# Shaping a minibinder against GTP cyclohydrolase 1

The starting design is a 65-residue minibinder with two strands and two helices. It has no well-defined modelled position on its target, GTP cyclohydrolase 1 from Listeria welshimeri serovar 6b. All structures and changes in binding here are computed, not measured.

Target sequence: MEQIDKQKIADAVKVILEAVGENPEREGLIDTPMRVARMYEEVFSGLKKDPSIHFDTIFAEQHEELVLVKDIRFSSMCEHHLVPFFGVAHVAYLPQNGRVAGLSKLARVVDDVSKRPQLQERITTTVAEIMMDKLKPLGVMVIMEAEHMCMTIRGVNKPGTKTITSAVRGAFKNDDKLRSEVLALIKHN

Starting design: GVRDLVFSLDGEDEEENVEELRRLMREFFDSDDDEVDITIHIDGDVADRFLDLFYEELARLASRR

Folding the sequences together gives this model.
Amino acid sequence: MEQIDKQKIADAVKVILEAVGENPEREGLIDTPMRVARMYEEVFSGLKKDPSIHFDTIFAEQHEELVLVKDIRFSSMCEHHLVPFFGVAHVAYLPQNGRVAGLSKLARVVDDVSKRPQLQERITTTVAEIMMDKLKPLGVMVIMEAEHMCMTIRGVNKPGTKTITSAVRGAFKNDDKLRSEVLALIKHN
Amino acid sequence: GVRDLVFSLDGEDEEENVEELRRLMREFFDSDDDEVDITIHIDGDVADRFLDLFYEELARLASRR
């Protein structure tokens, strides 16, 4: 993985602190620029990754039933203001031709796409499109539910607001029983 | 071909907003497009109730096809 330029980030953060009228040399802020740089290394770690590689290994299985991984926790940074949003993703597909991915790979794709400057709807559609292309399933359904910090702490000032996004492909668009099965499984604990 | 449904609920027009949600979701799933993308913004005051409603309406449309 190619390393991001943490010193450049820290220098920029110091400039931001000065621009808002703070003293970046005060005790509470002296280490803040490098703390932010280290945080950005983590929260933007998906930028240098190709998320589609998680499906380069496909198992040949006699499994043609619905696959669902639910409650995948995710967080991301909204590209408008670099403010976090976070929540859960539910990812389902209907395999065909015996092509099945390891279950952890569904969570890793979500993670790699999310750890970038993003829009929630783009994460949702990008995950669905990668799965359609690489797994070649009969269909994919991705649902994401998230709280956006820009809605909680600025702008509209409405804590608890949620944004739901869904991408529906192939069999899940056309097979009502399949959608009903996924939704029942998501709500069943 | 994707079509976004962007829908915000307020508590005062709940019945009308539920009917609008039903109408728009049916339009999306009845279309000739082979892809459906949905985005819904839910007010924090009513988020849990309308999250349940969203899942119920998606399932209801499935059963009516």
């Amino acid at each position: 993985m190619e390393q991001i330029d943490k010193q450049k980030i820290a220098d920029a953060v110091k400039v931001i602190l000065e621009a808002v009228g703070e003293n970046p040399e005060r005790e509470g802020l002296i280490d803040t620029p490098m703390r932010v740089a280290r945080m950005y290394e983590e929260v933007f770690s998906g930028l240098k990754k190709d998320p589609s590689i998680h499906f380069d290994t496909i198992f040949a299985e006699q499994h043609e039933e619905l696959v669902l991984v639910k409650d995948i926790r995710f967080s991301s940074m909204c590209e408008h203001h670099l403010v976090p949003f976070f929540g859960v993703a539910h990812v389902a597909y209907l395999p065909q031709n015996g092509r099945v991915a390891g279950l952890s790979k569904l969570a890793r794709v979500v993670d790699d796409v999310s750890k970038r400057p993003q829009l929630q709807e783009r994460i949702t559609t990008t995950v669905a499109e990668i799965m359609m292309d690489k797994l070649k399933p009969l269909g994919v359904m991705v649902i994401m539910e998230a709280e956006h910090m820009c809605m909680t702490i600025r702008g509209v000032n409405k804590p608890g607001t949620k944004t739901i996004t869904s991408a529906v492909r192939g069999a899940f668009k056309n097979d009502d029983k399949l959608r009903s099965e996924v939704l029942a499984l998501i709500k069943h604990n | 071909g994707v079509r976004d449904l962007v829908f915000s609920l307020d508590g005062e027009d709940e019945e009308e907003n539920v009917e609008e949600l039903r109408r728009l979701m049916r339009e999306f799933f009845d279309s000739d497009d082979d892809e459906v993308d949905i985005t819904i913004h839910i007010d924090g005051d009513v988020a849990d109730r309308f999250l349940d409603l969203f899942y119920e309406e998606l399932a209801r449309l499935a059963s009516r096809r």

Each variant is built from the best design so far and compared with it. Residues named with numbers up to 65 are the binder's, and all higher ones are the target's.

## Ser31→Trp, Glu35→Tyr, Ile38→Phe

True or false: with aromatics in a loop and the second strand, predicted binding stays about equal?

True, it is equally poor. Neither design docks reliably, so no contacts explain the result, and the start stays.

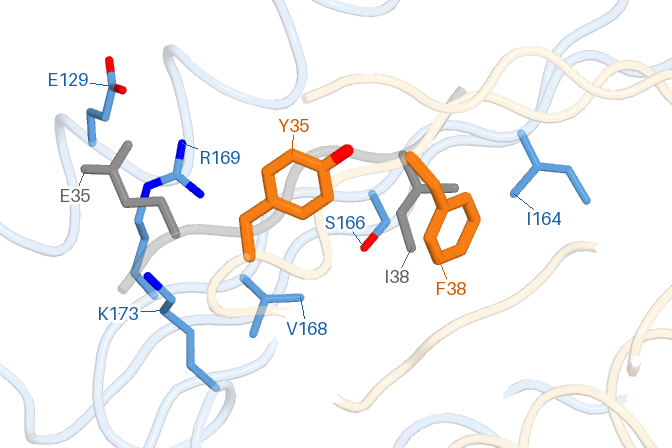
Ile38→Phe and Glu35→Tyr near Ser166 and Arg169, with old side chains gray, new ones orange and target residues blue. In every panel, a dashed line is a polar contact in that particular model; the discussion ignores those that don't recur across predictions.

## Asp34→Glu, Glu35→Trp, Ile40→Trp

Are a longer loop acid and two second-strand tryptophans bad news for binding?

No, the prediction is just as poor as before. There is still no settled placement, and the swaps are dropped.

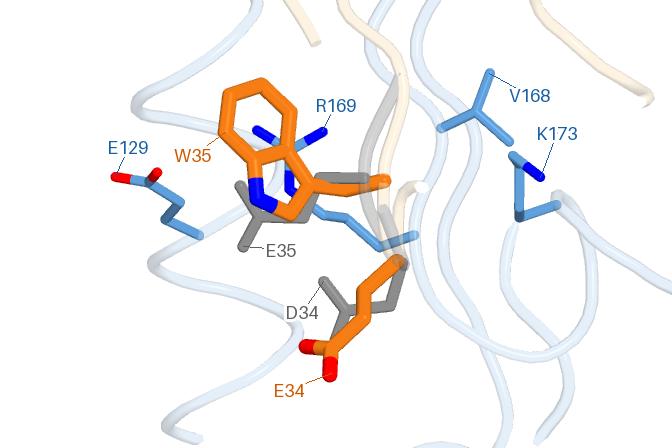
Glu35→Trp and Asp34→Glu near target Arg169 and Lys173.

## Glu35→Tyr, Leu58→Thr

Would these swaps in the second strand and second helix hurt binding?

No, they should help, and both are kept. The binder now docks, with Tyr35 against target Arg169 and Thr58 against Leu183. Tyr35 brings no gain in its earlier combination, but neither swap is tested alone.

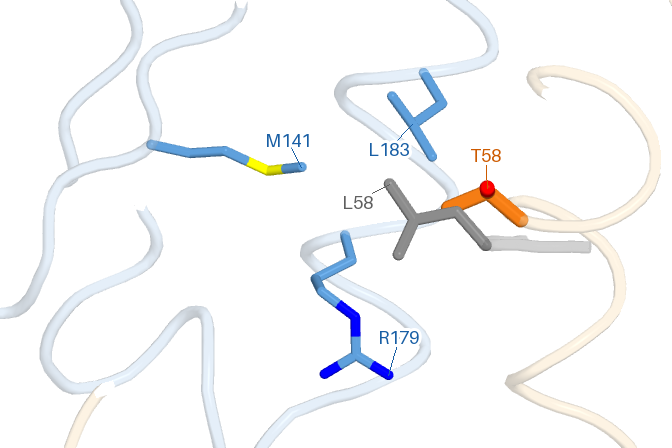
Leu58→Thr near target Met141, Arg179 and Leu183.

## Asp37→Asn, Gly44→Pro, Leu61→Gly

This variant, altered in the second strand and two loops, binds about as well as the best design so far. True or false?

True, as predicted, and it is not kept. Its placement becomes uncertain, leaving the fate of Asp37's contacts with target Arg169 and Thr125 unknown.

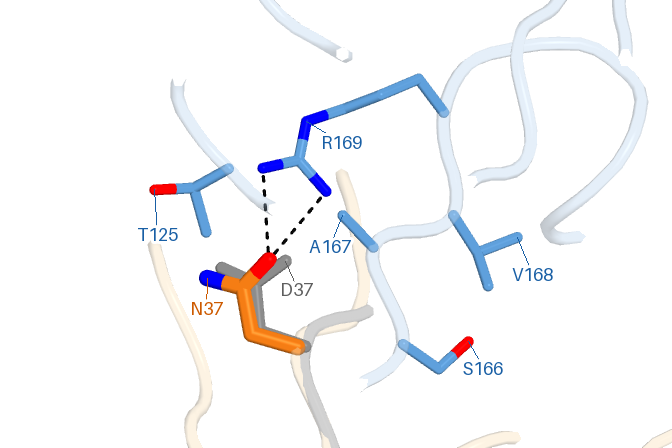
Asp37→Asn near target Thr125 and Arg169.

## Thr39→Phe, Asp52→Glu

Do these swaps in the second strand and second helix spell trouble?

Yes, predicted binding suffers, and both are discarded. Beforehand, Thr39 rests on target Thr165 and Asp52 forms a salt bridge with Lys187. Afterward, docking is unreliable, perhaps because phenylalanine crowds the strand.

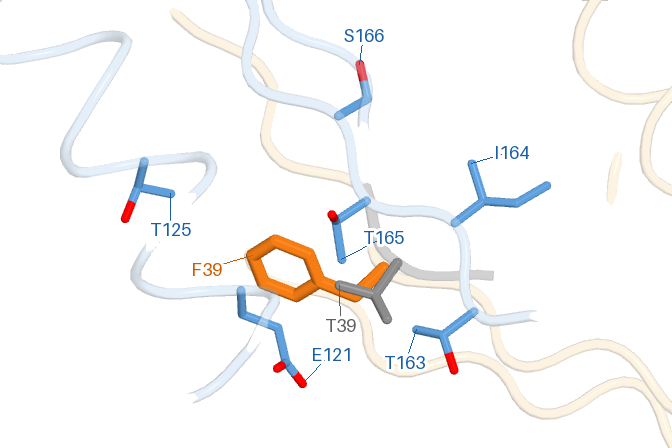
Thr39→Phe near target Glu121 and Thr165.

## Phe29→Glu, Leu61→Lys

Would new charges in the first helix and the tail weaken binding?

Yes, they are predicted to, and neither is kept. Phe29 lies against target Val168 and Arg179, while Leu61 only grazes the surface. Losing the ring may explain why the variant has no clear placement.

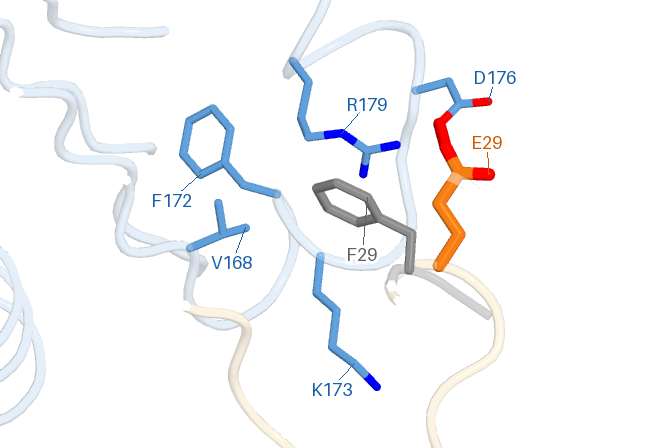
Phe29→Glu near target Val168, Lys173 and Arg179.

## Tyr35→Glu, Asp37→Asn

True or false: these second-strand swaps leave binding about equal?

False, predicted binding is slightly better, and both carry forward. The restored Glu35 forms a salt bridge with target Arg169, despite the like charge of Glu129 nearby. Asn37 replaces its predecessor's salt bridge to Arg169 with a hydrogen bond, so the arginine has two polar partners.

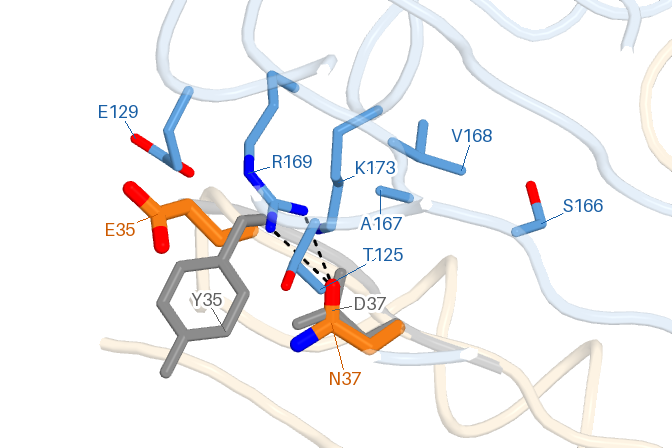
Asp37→Asn and Tyr35→Glu near target Glu129 and Arg169.

## Ser31→Trp, Ile38→Tyr

Are large rings in this loop and the second strand bad news?

Yes, predicted binding falls sharply, and the variant is dropped. Ser31 hydrogen-bonds to target Lys173 and Ile38 pairs backbones with Ser166, but the variant has no dependable pose. Tryptophan may be too bulky for the loop.

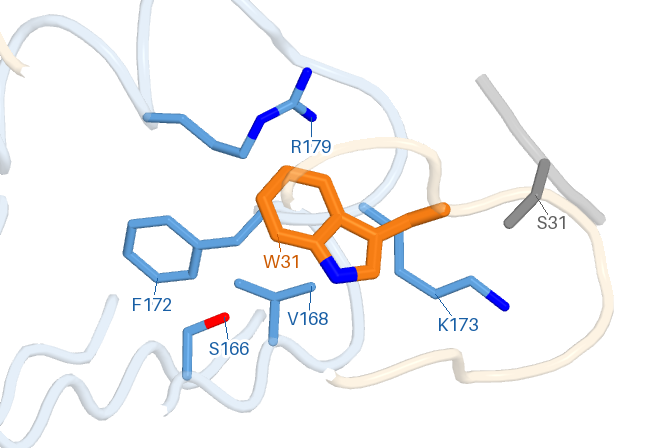
Ser31→Trp near target Phe172 and Lys173, with the old binder laid onto the new pose.

## Asp4→Arg, Phe28→Leu, Thr58→Leu

Would these swaps in the first strand and both helices hurt?

No, they should help greatly, and all are kept. Where Thr58 touches target Leu183, the restored Leu58 nestles against Met141 and Arg179, with a backbone hydrogen bond to the latter. Arg4 newly brushes the oppositely charged Glu121, and position 28 still only skims Lys173. Better hydrophobic packing is plausible, though no swap is isolated.

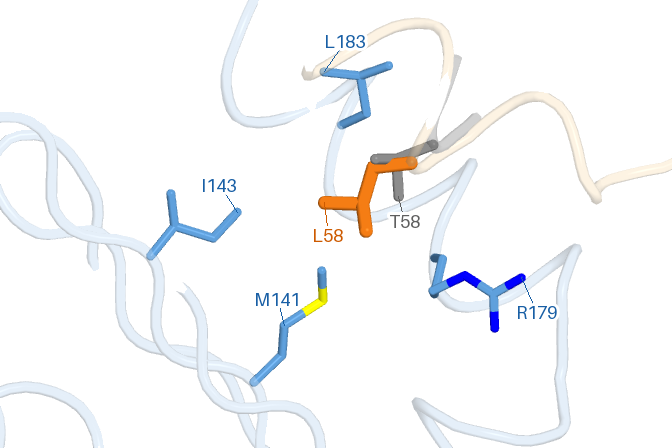
Thr58→Leu near target Met141, Ile143 and Arg179.

## Asp43→Ile, Leu51→Phe, Arg65→Leu

With these nonpolar side chains in two loops and the second helix, binding is about the same. True or false?

False, it is predicted to weaken, so none stays. Ile43 touches target Lys158 but cannot keep aspartate's salt bridge, a possible cause. Phe51 adds contact with Lys162, and position 65 remains unengaged.

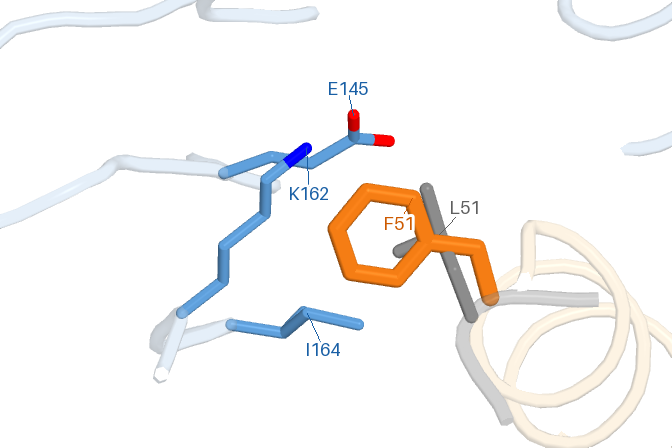
Leu51→Phe near target Glu145, Lys162 and Ile164.

## Val36→Leu, Ile40→Val

Is resizing these second-strand side chains bad for binding?

No, the prediction is neutral, and the variant is set aside. Positions 36 and 40 still pair with target Val168 and Ile164 through backbone hydrogen bonds, which probably tolerate modest side-chain changes.

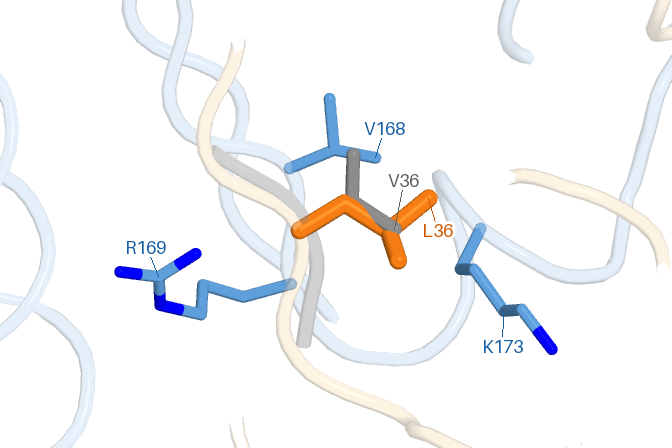
Val36→Leu near target Val168, Arg169 and Lys173.

## Phe54→Met, Leu61→Tyr

Would these swaps in the second helix and tail loosen the binder's hold?

Yes, that is the prediction, and both are dropped. Met54 keeps contact with target Ile164, and Tyr61 gains a backbone hydrogen bond to Arg179. However, Phe29 loses packing against Val168 and Lys173, as does Ile42 against Ile164, which may outweigh the gains.

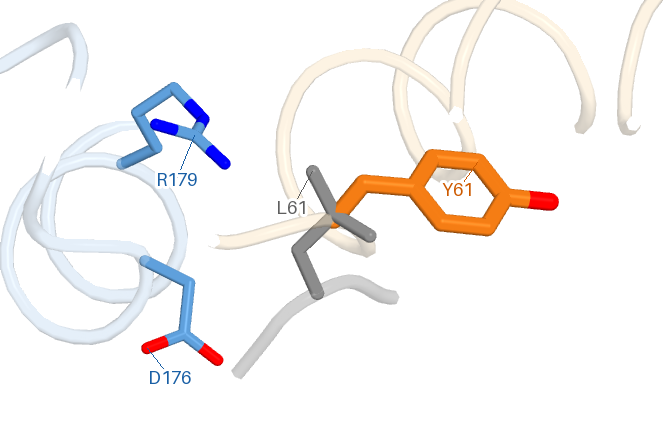
Leu61→Tyr near target Asp176 and Arg179.

## Phe29→Arg, Leu61→Arg

True or false: arginines in the first helix and tail make little difference?

False, predicted binding is far worse, and neither stays. Arg61 reaches target Asp176, but Arg29 loses the ring's packing against Val168, Lys173 and Arg179, keeping only a backbone hydrogen bond. As with glutamate, charge seems a poor substitute here, although both variants also alter position 61.

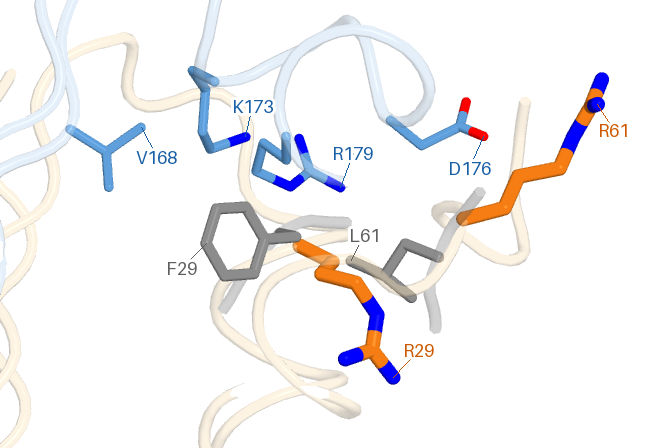
Phe29→Arg and Leu61→Arg near target Val168, Asp176 and Arg179.

## Ile38→Tyr, Leu61→Gln

Are a strand tyrosine and a tail glutamine bad news?

No, predicted binding holds about level, and they are not adopted. Tyr38 preserves the backbone pairing and packing with target Ser166, while Gln61 gives up only faint contacts. This points to Trp31 as the likelier problem in the earlier Tyr38 variant.

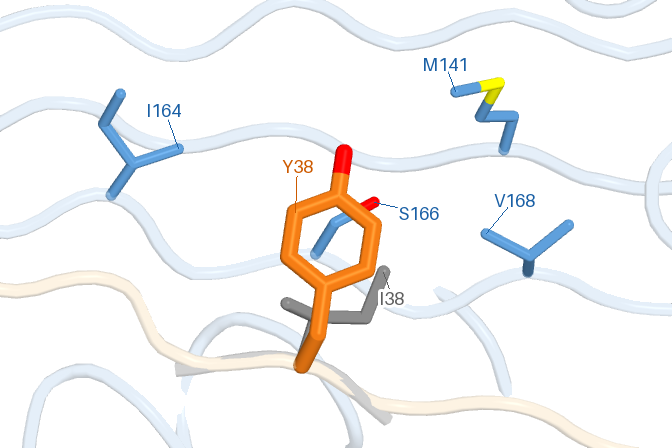
Ile38→Tyr near target Met141 and Ser166.

## Phe29→Tyr, Thr39→Ile, Ile40→Tyr

Would larger side chains in the first helix and second strand hurt?

Yes, severely in the prediction, and all are discarded. Thr39 normally lies against target Glu121 and Thr165, beside Ile40's backbone pairing with Ile164. The variant no longer docks reliably, so crowding here or around position 29 is only a guess.

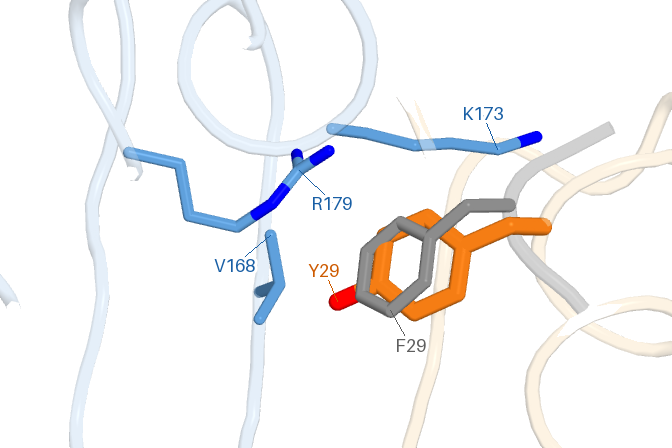
Phe29→Tyr near target Val168, Lys173 and Arg179.

## Asn37→Asp, Ile42→Tyr, Leu51→Asn

These swaps in the second strand and second helix leave binding roughly unchanged. True or false?

False, predicted binding worsens, and none is kept. Asp37 regains its salt bridge with target Arg169, Tyr42 adds packing against Lys162, and Asn51 hydrogen-bonds to Glu145 and Lys187. These favorable-looking contacts do not explain the decline.

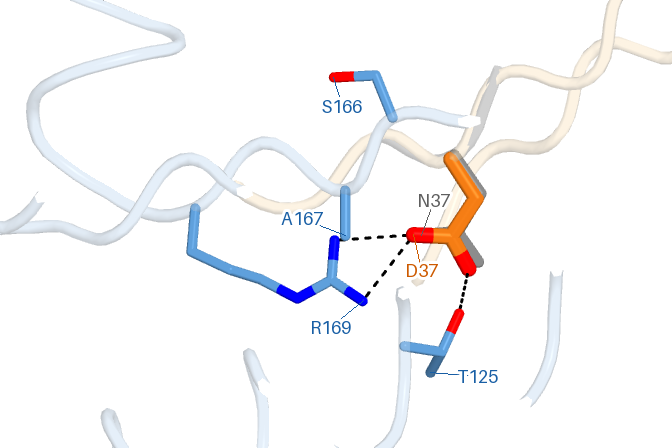
Asn37→Asp near target Thr125 and Arg169.

## Val36→Leu, Leu51→Thr, Asp52→Glu

Is this combination in the second strand and second helix bad news?

No, predicted binding rises, and all carry forward. Leu36 keeps its backbone pairing with target Val168. The smaller Thr51 leaves Glu145 but stays against Ile164, and Glu52 loses the salt bridge to Lys187. Elsewhere, Asn37 meets Thr125 and Leu61 gains a backbone hydrogen bond to Arg179, while Phe29 loses contacts. No single cause stands out.

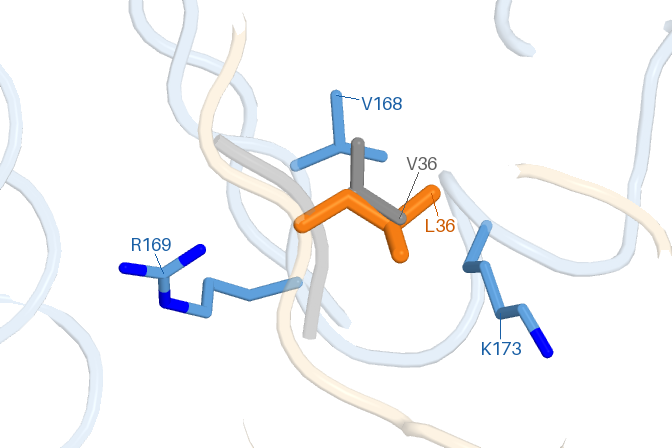
Val36→Leu beside target Val168, Arg169 and Lys173.

## Val18→Ala, Ile40→Val, Gly44→Pro

Would smaller side chains in the first helix and second strand, plus a loop proline, hurt?

No, they should help, and they are kept. Gly44 only brushes the target's loop, whereas Pro44 sits against Lys158, Pro159, Gly160 and Thr161. Position 18 remains unengaged, and Val40 preserves backbone pairing. Proline's added surface and rigidity may contribute, but it is never tested alone, and its earlier combination brings no gain.

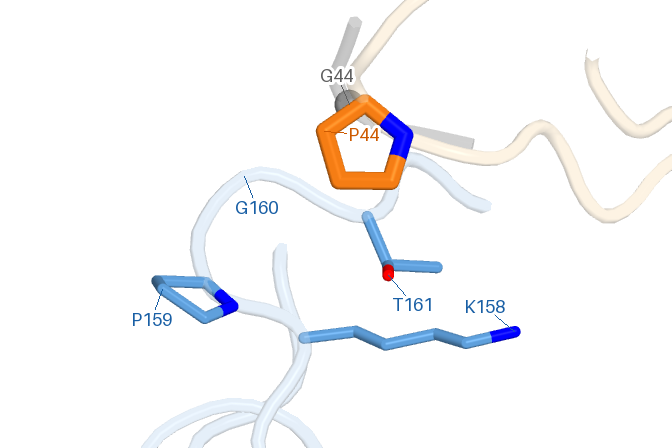
Gly44→Pro near target Lys158, Pro159, Gly160 and Thr161.

## What this target wants from a binder

The last variant is the best overall, with far better predicted binding than the start. It carries Asp4→Arg, Val18→Ala, Phe28→Leu, Val36→Leu, Asp37→Asn, Ile40→Val, Gly44→Pro, Leu51→Thr and Asp52→Glu.

Final design: GVRRLVFSLDGEDEEENAEELRRLMRELFDSDDDELNITVHIDPDVADRFTELFYEELARLASRR

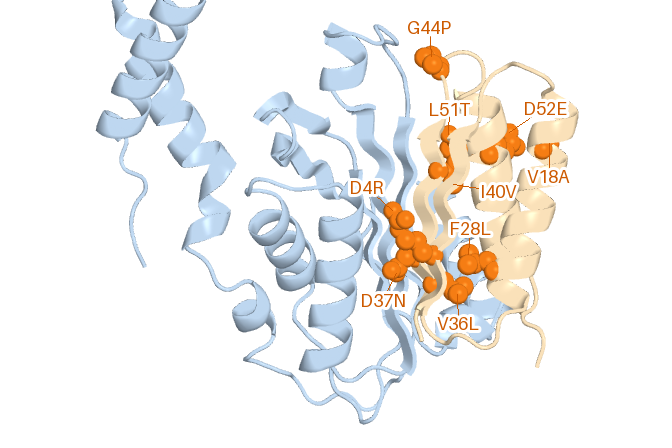
The final complex, with the target pale blue, the binder pale orange and side chains that differ from the start as orange spheres.

The predictions favor a binder that extends the target's sheet, pairing positions 36, 38, 40 and 42 with target Val168, Ser166, Ile164 and Lys162. Aliphatic side chains suit these positions, and 38 can tolerate tyrosine. Between them, polar Asn37, Thr39 and His41 meet target Arg169, Thr165 and Thr163.

Beside this strand, the models favor nonpolar packing, with Phe29 against target Arg179, Phe54 against Ile164, and Tyr55 and Leu58 against Ile143 and Leu183. At the edges, Pro44 fits the target's loop, while Arg4 and Asp43 complement the charges of target Glu121 and Lys158.

The predictions discourage charge at position 29, bulk at 31 or 39, and losing the acid at 43. Each warning is an inference from combined swaps, and extra polar contacts alone do not guarantee better predicted binding.